# Minibinder design against Streptomyces ferredoxin

The target was ferredoxin from Streptomyces.

Target sequence: MSAAGTPTAREETGGGSRDGDWEVSVDRLSCTGTGMCVHAAPAFFGLVGGRSQALGSPVEPDETVLDAAENCPLEAIRVTERATGRVLAPEEF

Starting binder sequence: PSRFEIFRLYDLTMEMVVLWLQENPNVPQEIIRKAFYRVVRAMQKNLGASDALRDEAYDIIKKHDTPAAMAEETIKLFNDWVKANQ

In silico complex, binder last:
Amino acid sequence: MSAAGTPTAREETGGGSRDGDWEVSVDRLSCTGTGMCVHAAPAFFGLVGGRSQALGSPVEPDETVLDAAENCPLEAIRVTERATGRVLAPEEF
Amino acid sequence: PSRFEIFRLYDLTMEMVVLWLQENPNVPQEIIRKAFYRVVRAMQKNLGASDALRDEAYDIIKKHDTPAAMAEETIKLFNDWVKANQ
């Protein structure tokens, strides 16, 4: 086991699930590219060309996905409940 | 990661927001402030800083008119906190 405590690379296999309840989208033009979303939800976001991208959608509900959307300064990430169309994140500040 | 490493992510994020806004000059002032509020909330949570520090940073953001000043004074506040809480 790693003794250094540094996060090790993990296998990122798209976060999508055909039966997932949540849609995840990213507006690449609003993304600052600092990697906050990847740090918050590494199973669901990656940086492609210096911009955030959802690795898959729809997804099974996951709190880190909501955190990524809530923490994005320019609200580039949107999470929507499929059954209702309700925007789950980001909430109005 | 150490508190300094976490702080550096948010310092960079503030810088990138300022640069993005320079490239996007017609963003309403309320949207600009919201962007910085979200960074502060995330930074406070990940550093383990108090709600009082967060609220002080929110007051800084409300009082300044330019993104650069919002970012600079907020980062100064958190940098001082990180130094004091090593």

Every structure and outcome here was computed, and none was confirmed by experiment.

## Helix 1 near the target's Leu74

The first step made the change W20F in the binder's helix 1. Compared with the starting design, the variant showed a gain in predicted affinity and became the working design. Trp20 had hydrogen-bonded to the backbone of the target's Leu29 and rested against Ser30 and Leu74. Phe20 gave up that bond, kept both packing contacts and added Thr32, so the smaller ring may have fitted this patch better. Elsewhere, the binder's Arg38 lost touch with the target's Pro73, and its Lys45 lost a salt bridge to Asp67.

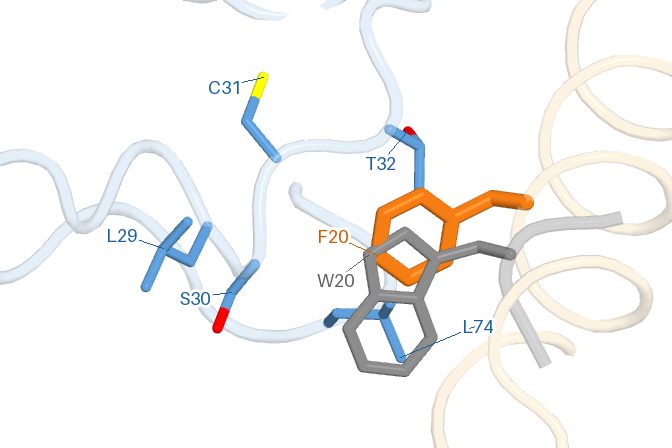
W20F, with the old side chain in gray, the new one in orange, and target residues including Leu29, Ser30, Thr32 and Leu74 in blue. Here and below, any dashes link polar atoms that lie close in one sampled model; the text goes by what most predictions agree on, which may be fewer bonds.

With F20M in place, the binder was predicted to hold the target far more loosely, so Phe20 stayed. No reliable pose emerged to show what became of the contacts with the target's Ser30, Thr32 and Leu74. Methionine is hydrophobic but flexible, and it may have been a poor substitute for a flat, rigid ring.

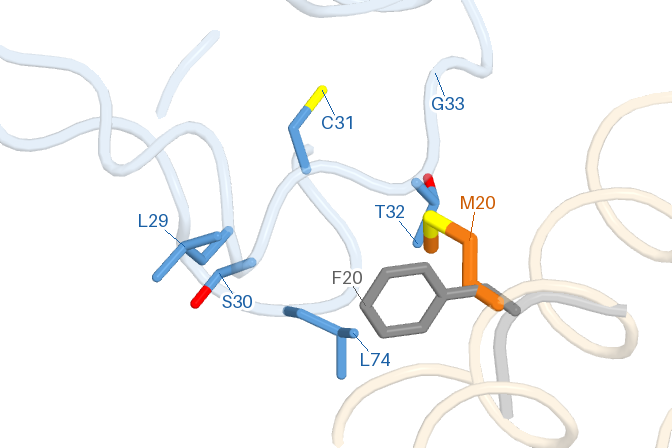
F20M laid onto the earlier design's pose, near the target's Ser30, Thr32 and Leu74.

## The target's surface from Glu70 to Glu75

For R41V, in helix 2, the predicted effect on binding was a large decrease. The binder's Arg41 had formed a salt bridge with the target's Glu70, hydrogen-bonded to that residue's backbone and leaned on Phe93. The variant could not be placed with confidence, plausibly because a short, uncharged valine could supply neither polar interaction. Arg41 was kept.

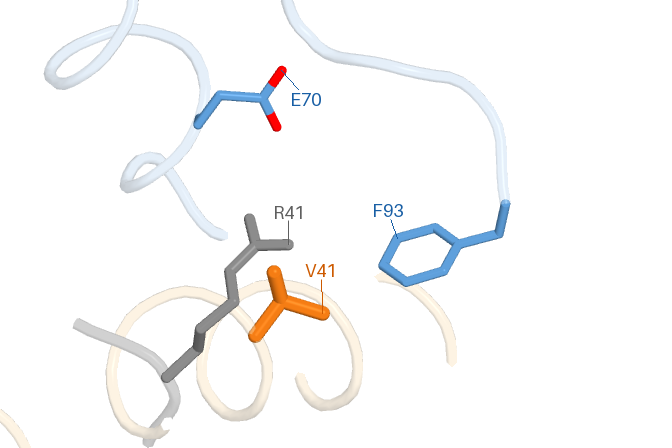
R41V beside the target's Glu70 and Phe93.

Introducing V17I in helix 1 lowered predicted binding, and the change was dropped. Valine and isoleucine both lay against the target's Pro73, so the contacts did not explain the loss. There may have been little room for the extra carbon.

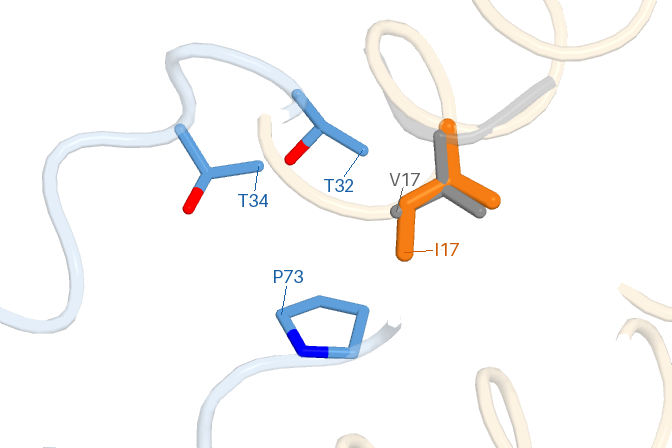
V17I with the target's Thr32, Thr34 and Pro73.

The next step tested A35G in helix 2, and the computed verdict was a large loss. The binder's Ala35 had set its methyl group against the target's Pro73, whereas the glycine variant had no dependable pose. Glycine removes that methyl and tends to loosen helices, and either effect could have contributed. The working design retained alanine.

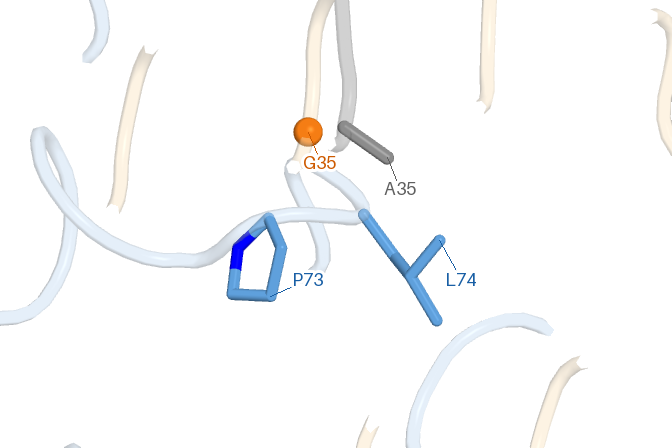
A35G next to the target's Pro73 and Leu74.

Incorporating R38H in helix 2 sharply reduced modelled affinity, so Arg38 remained. This arginine had made salt bridges with the target's Glu70 and Glu75 and hydrogen bonds to the backbones of Glu70 and Glu91. His38 kept the Glu70 backbone bond, hydrogen-bonded to Glu75 and touched Pro73, Pro90 and Phe93, but both salt bridges and the Glu91 bond were gone. The binder's Arg41 also lost its bond to the Glu70 backbone. A shorter, mostly neutral side chain seemed ill suited to this acidic patch.

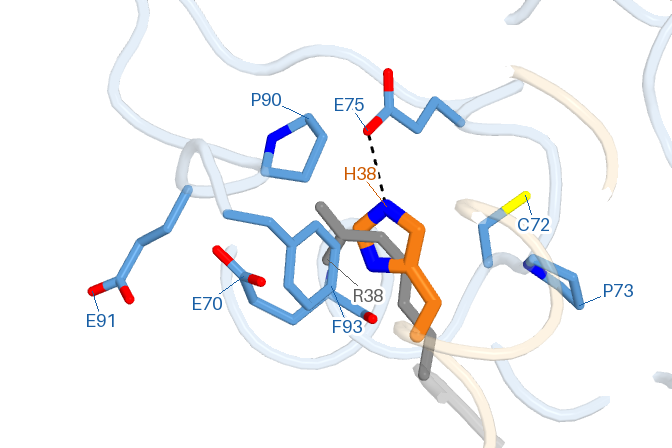
R38H among the target's Glu70, Pro73, Glu75, Pro90, Glu91 and Phe93.

Relative to the working design, the binder carrying A35Y showed a large loss of predicted affinity and was set aside. Tyr35 touched the target's Pro73, as alanine had, and also reached Leu74. The binder's Arg38 and Lys45 recovered their contacts with Pro73 and Asp67, respectively, but its Phe20 came away from the target's Ser30 and Thr32. The bulky ring may have shifted helix 1 off its patch.

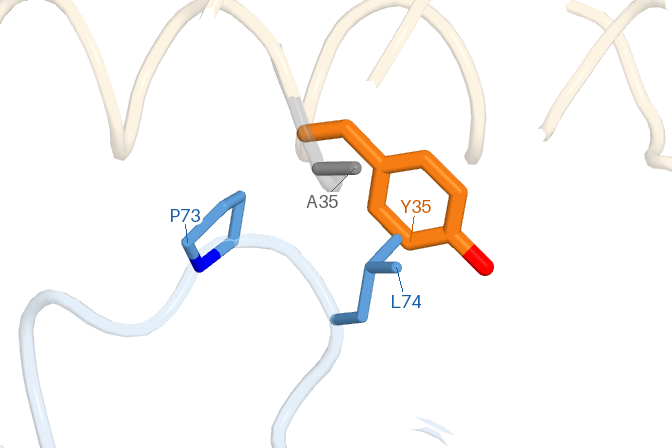
A35Y with the target's Pro73 and Leu74.

Once A35T was made, the binder was expected to bind much more weakly, and Ala35 again stayed. The pose was too uncertain to tell whether the contact with the target's Pro73 survived. Threonine is branched, polar and less comfortable in a helix than alanine. Together with glycine and tyrosine, it suggested that this position needed a small side chain that also supported the helix.

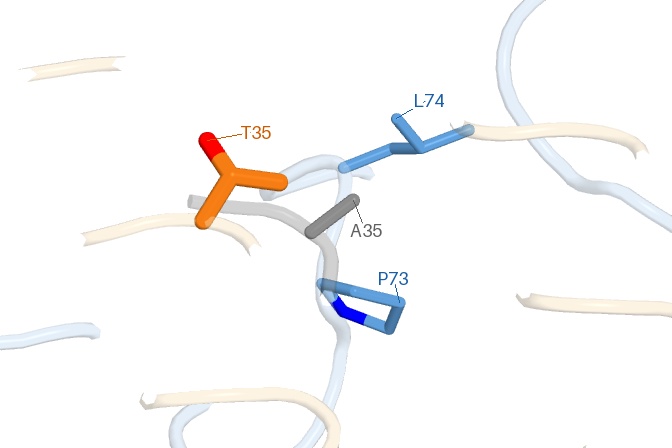
A35T near the target's Pro73 and Leu74.

## Flanking contacts with the target's Leu74 and Phe93

The computed effect of F20Y was a large decrease in binding, which left Phe20 in place. Tyr20 met the same target residues as phenylalanine, namely Ser30, Thr32 and Leu74, and the binder's Arg38 regained its contact with Pro73. These contacts offered no explanation. One possibility was that the added hydroxyl became partly buried without a hydrogen-bond partner.

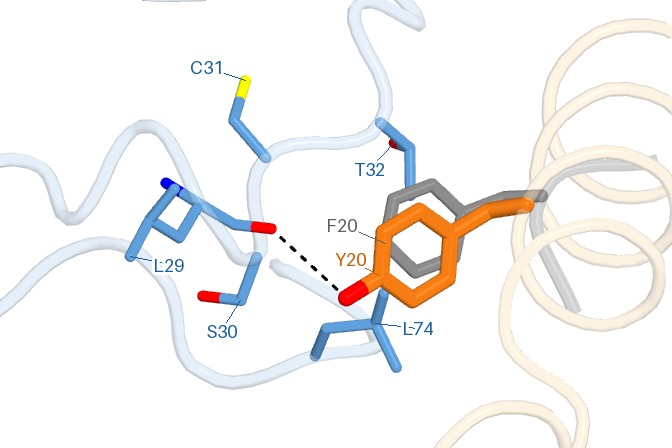
F20Y beside the target's Ser30, Thr32 and Leu74.

Introducing K34L in helix 2 was predicted to weaken binding greatly, and the change was not kept. In the working design, Lys34 only lay against the target's Phe93, although in the starting complex it had also formed salt bridges with Glu75 and Glu92. The leucine variant gave no trustworthy pose. Removing a positive charge near these glutamates may have been the cost.

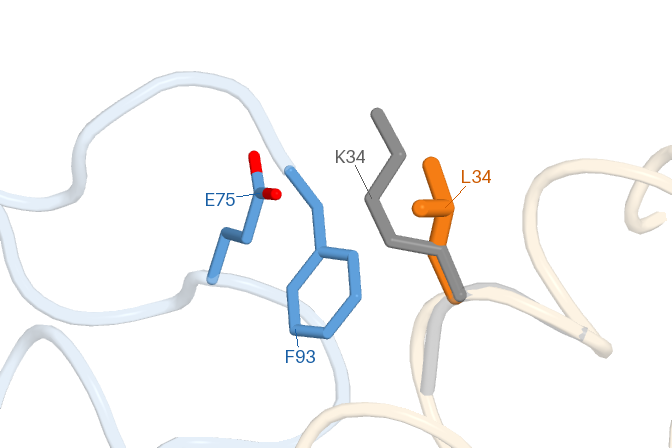
K34L laid onto the earlier design's pose, with the target's Glu75 and Phe93.

I31E, also in helix 2, came next, and the modelled verdict was a heavy loss. The binder's Ile31 had only grazed the target's Leu74, and the variant's placement was uncertain, so the contacts said little. Glutamate may have been unfavorable beside a hydrophobic leucine and an acidic surface, or it may have disturbed the binder's own packing. Ile31 was retained.

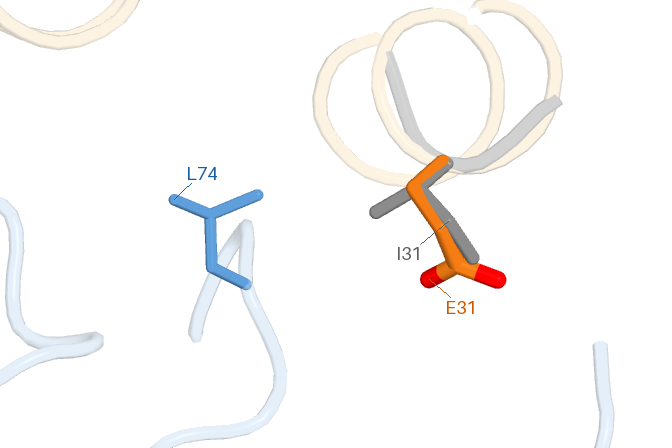
I31E laid onto the earlier design's pose, near the target's Leu74.

## The patch around the target's Met36 and His39

Incorporating N46E in helix 2 boosted predicted affinity, and the change joined W20F in the working design. Asn46 had made no consistent contact with the target. Glu46 hydrogen-bonded to the target's His39 and rested against it. The longer side chain probably brought a good hydrogen-bond acceptor within reach of the histidine ring, extending the interface without giving up an existing contact.

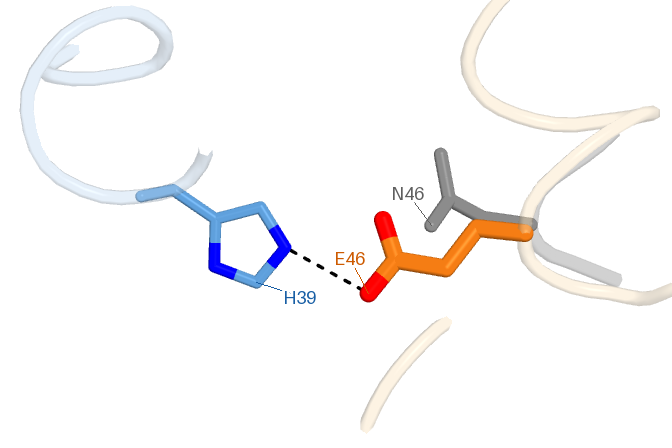
N46E with the target's His39.

Against this working design, the binder carrying L9F in helix 1 showed about the same predicted affinity, and Leu9 stayed. Leucine had touched the target's His39, while phenylalanine touched both His39 and Met36. The position appeared to have room for a larger hydrophobic group, but the extra contact brought no clear benefit.

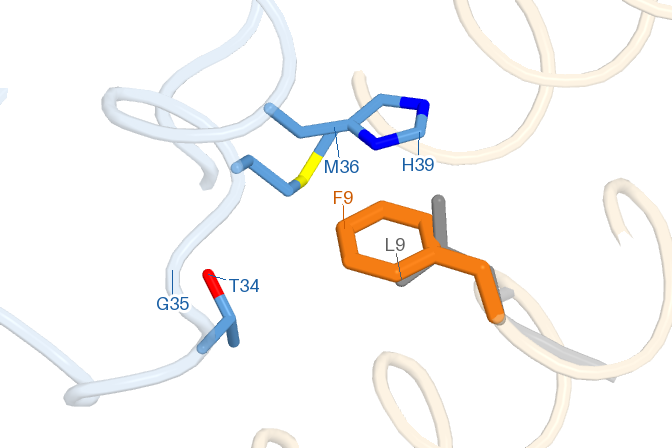
L9F near the target's Thr34, Met36 and His39.

With T13A made in helix 1, the binder was predicted to bind more tightly, and the change was carried forward. Thr13 had hydrogen-bonded to the target's Thr34 in the starting complex, but by this step it simply sat against Thr34 and Met36. Ala13 kept both contacts, and the binder's Val39 gained one with Met36. Alanine may have helped by removing an unpaired hydroxyl, steadying the helix or allowing a closer approach.

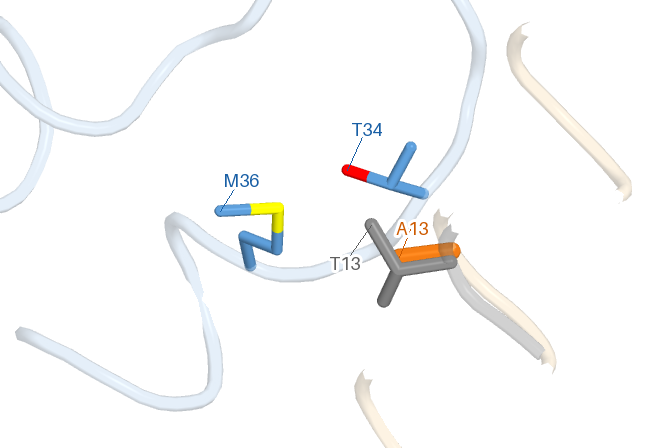
T13A beside the target's Thr34 and Met36.

## The target-facing side of helix 2

For R38I, the modelled result was a steep drop in binding, so the arginine was kept. Ile38 made packing contacts with the target's Asn71, Pro73 and Phe93, but lacked arginine's salt bridges to Glu70 and Glu75 and its bonds to the Glu70 and Glu91 backbones. The binder's Val39 also parted from the target's Met36. Hydrophobic contact apparently could not replace that polar network.

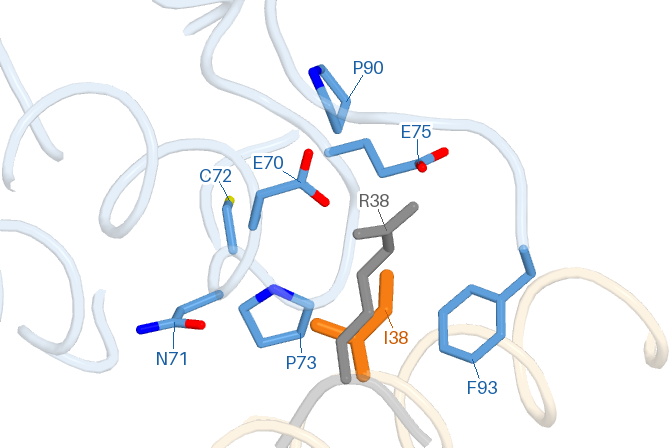
R38I among the target's Glu70, Asn71, Pro73, Glu75 and Phe93.

Introducing R41Y greatly lowered computed binding, and Arg41 remained. Whereas arginine had engaged the target's Glu70 and Phe93, tyrosine found no lasting partner. The binder's Tyr37 also lost contact with Phe93, and its Arg38 lost the bond to the Glu91 backbone. As with valine, losing the long, charged link to Glu70 was a likely cause.

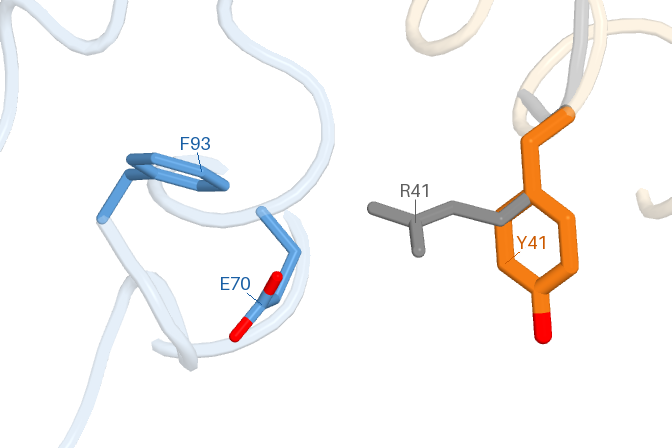
R41Y with the target's Glu70 and Phe93.

The following step tried V39W, and the predicted verdict was a large loss. The binder's Val39 had spanned the target's Met36 and Pro73. Trp39 touched only Met36, and its neighbor Arg38 lost contact with Pro73 as well. The indole was probably too large to let helix 2 settle against the proline, and the working design kept valine.

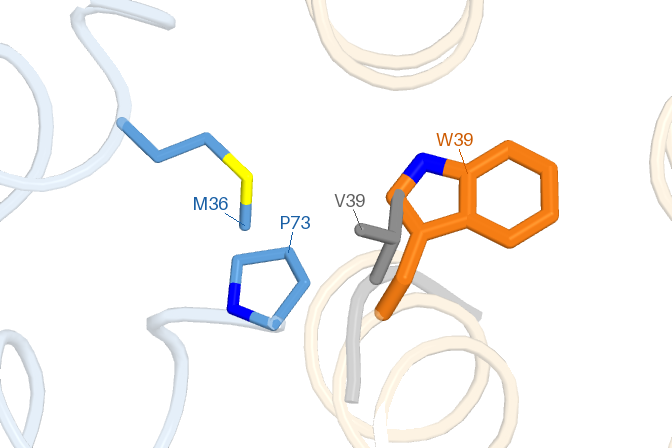
V39W near the target's Met36 and Pro73.

Incorporating R38K reduced expected affinity by a wide margin, and the change was discarded. Lys38 preserved the salt bridges to the target's Glu70 and Glu75, the Glu70 backbone bond and the contact with Pro73. It missed the Glu91 backbone and Phe93, however, and the binder's Arg41 lost its bond to the Glu70 backbone. Charge alone therefore seemed insufficient. Arginine's flat guanidinium group can donate hydrogen bonds in several directions, and none of its replacements here reached Glu91.

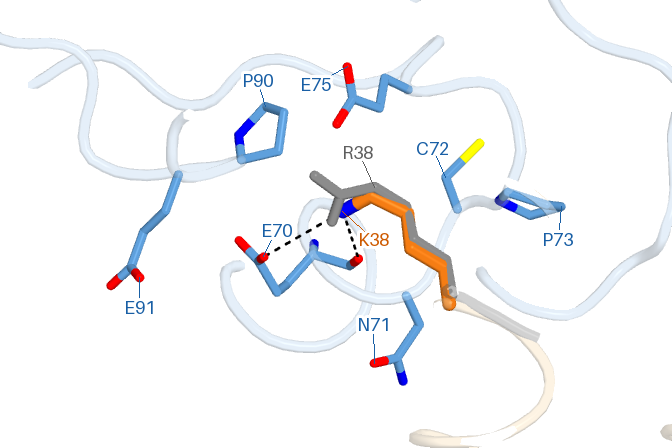
R38K among the target's Glu70, Pro73, Glu75 and Glu91.

In comparison with the working design, the binder carrying K34R showed essentially unchanged predicted affinity, so Lys34 stayed. At this stage lysine formed a salt bridge with the target's Glu92 and lay against Phe93. Arginine kept the Phe93 contact and paired with Glu75 instead. Taken with the leucine result, this suggested that a positive charge mattered more here than the choice of acidic partner.

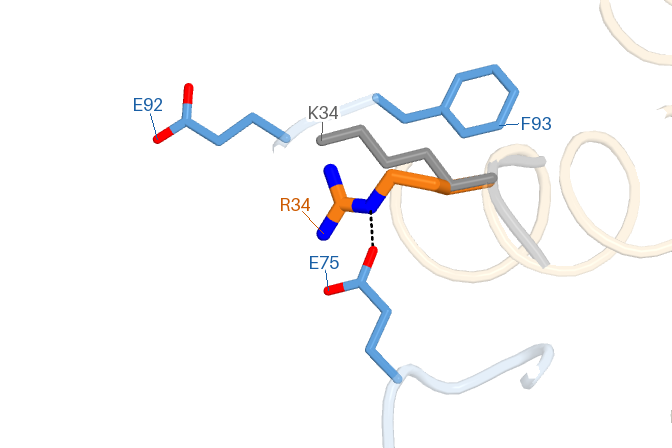
K34R beside the target's Glu75, Glu92 and Phe93.

## The whole interface

The best design overall carried W20F, N46E and T13A. It was predicted to bind far better than the starting design, and its interface was modelled with confidence.

Final binder sequence: PSRFEIFRLYDLAMEMVVLFLQENPNVPQEIIRKAFYRVVRAMQKELGASDALRDEAYDIIKKHDTPAAMAEETIKLFNDWVKANQ

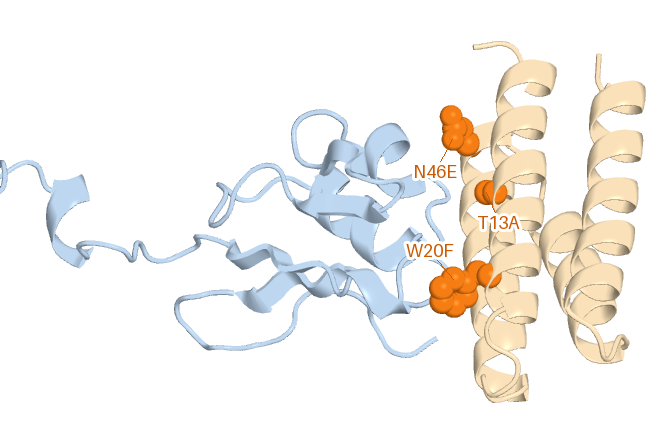
The whole final complex, with the target in pale blue, the binder in pale orange and the side chains that differ from the start as orange spheres.

The predictions favored a binder that presented positive side chains to the target's acidic patch. Arg38 tied together the target's Glu70, Glu75 and Glu91 backbone, and even lysine could not replace it. Arg41 reinforced the hold on Glu70, while binder position 34 accepted lysine or arginine. These side chains, along with the binder's Tyr37, also gathered around the target's Phe93. Added negative charge was favored at position 46, where glutamate met the target's His39, but not in place of Ile31.

For packing, the predictions favored a close fit over added bulk. The binder's Val17, Ala35 and Val39 suited the target's Pro73, and Ala13 suited Thr34 and Met36. Position 20 did best with a plain phenyl ring against the target's Thr32 and Leu74, while position 9 tolerated leucine or phenylalanine beside His39. The changes to avoid, by these predictions, were removing the positive charge at 34, 38 or 41, enlarging the residues around Pro73, putting glycine at 35, and exchanging Phe20 for a flexible or hydroxyl-bearing side chain.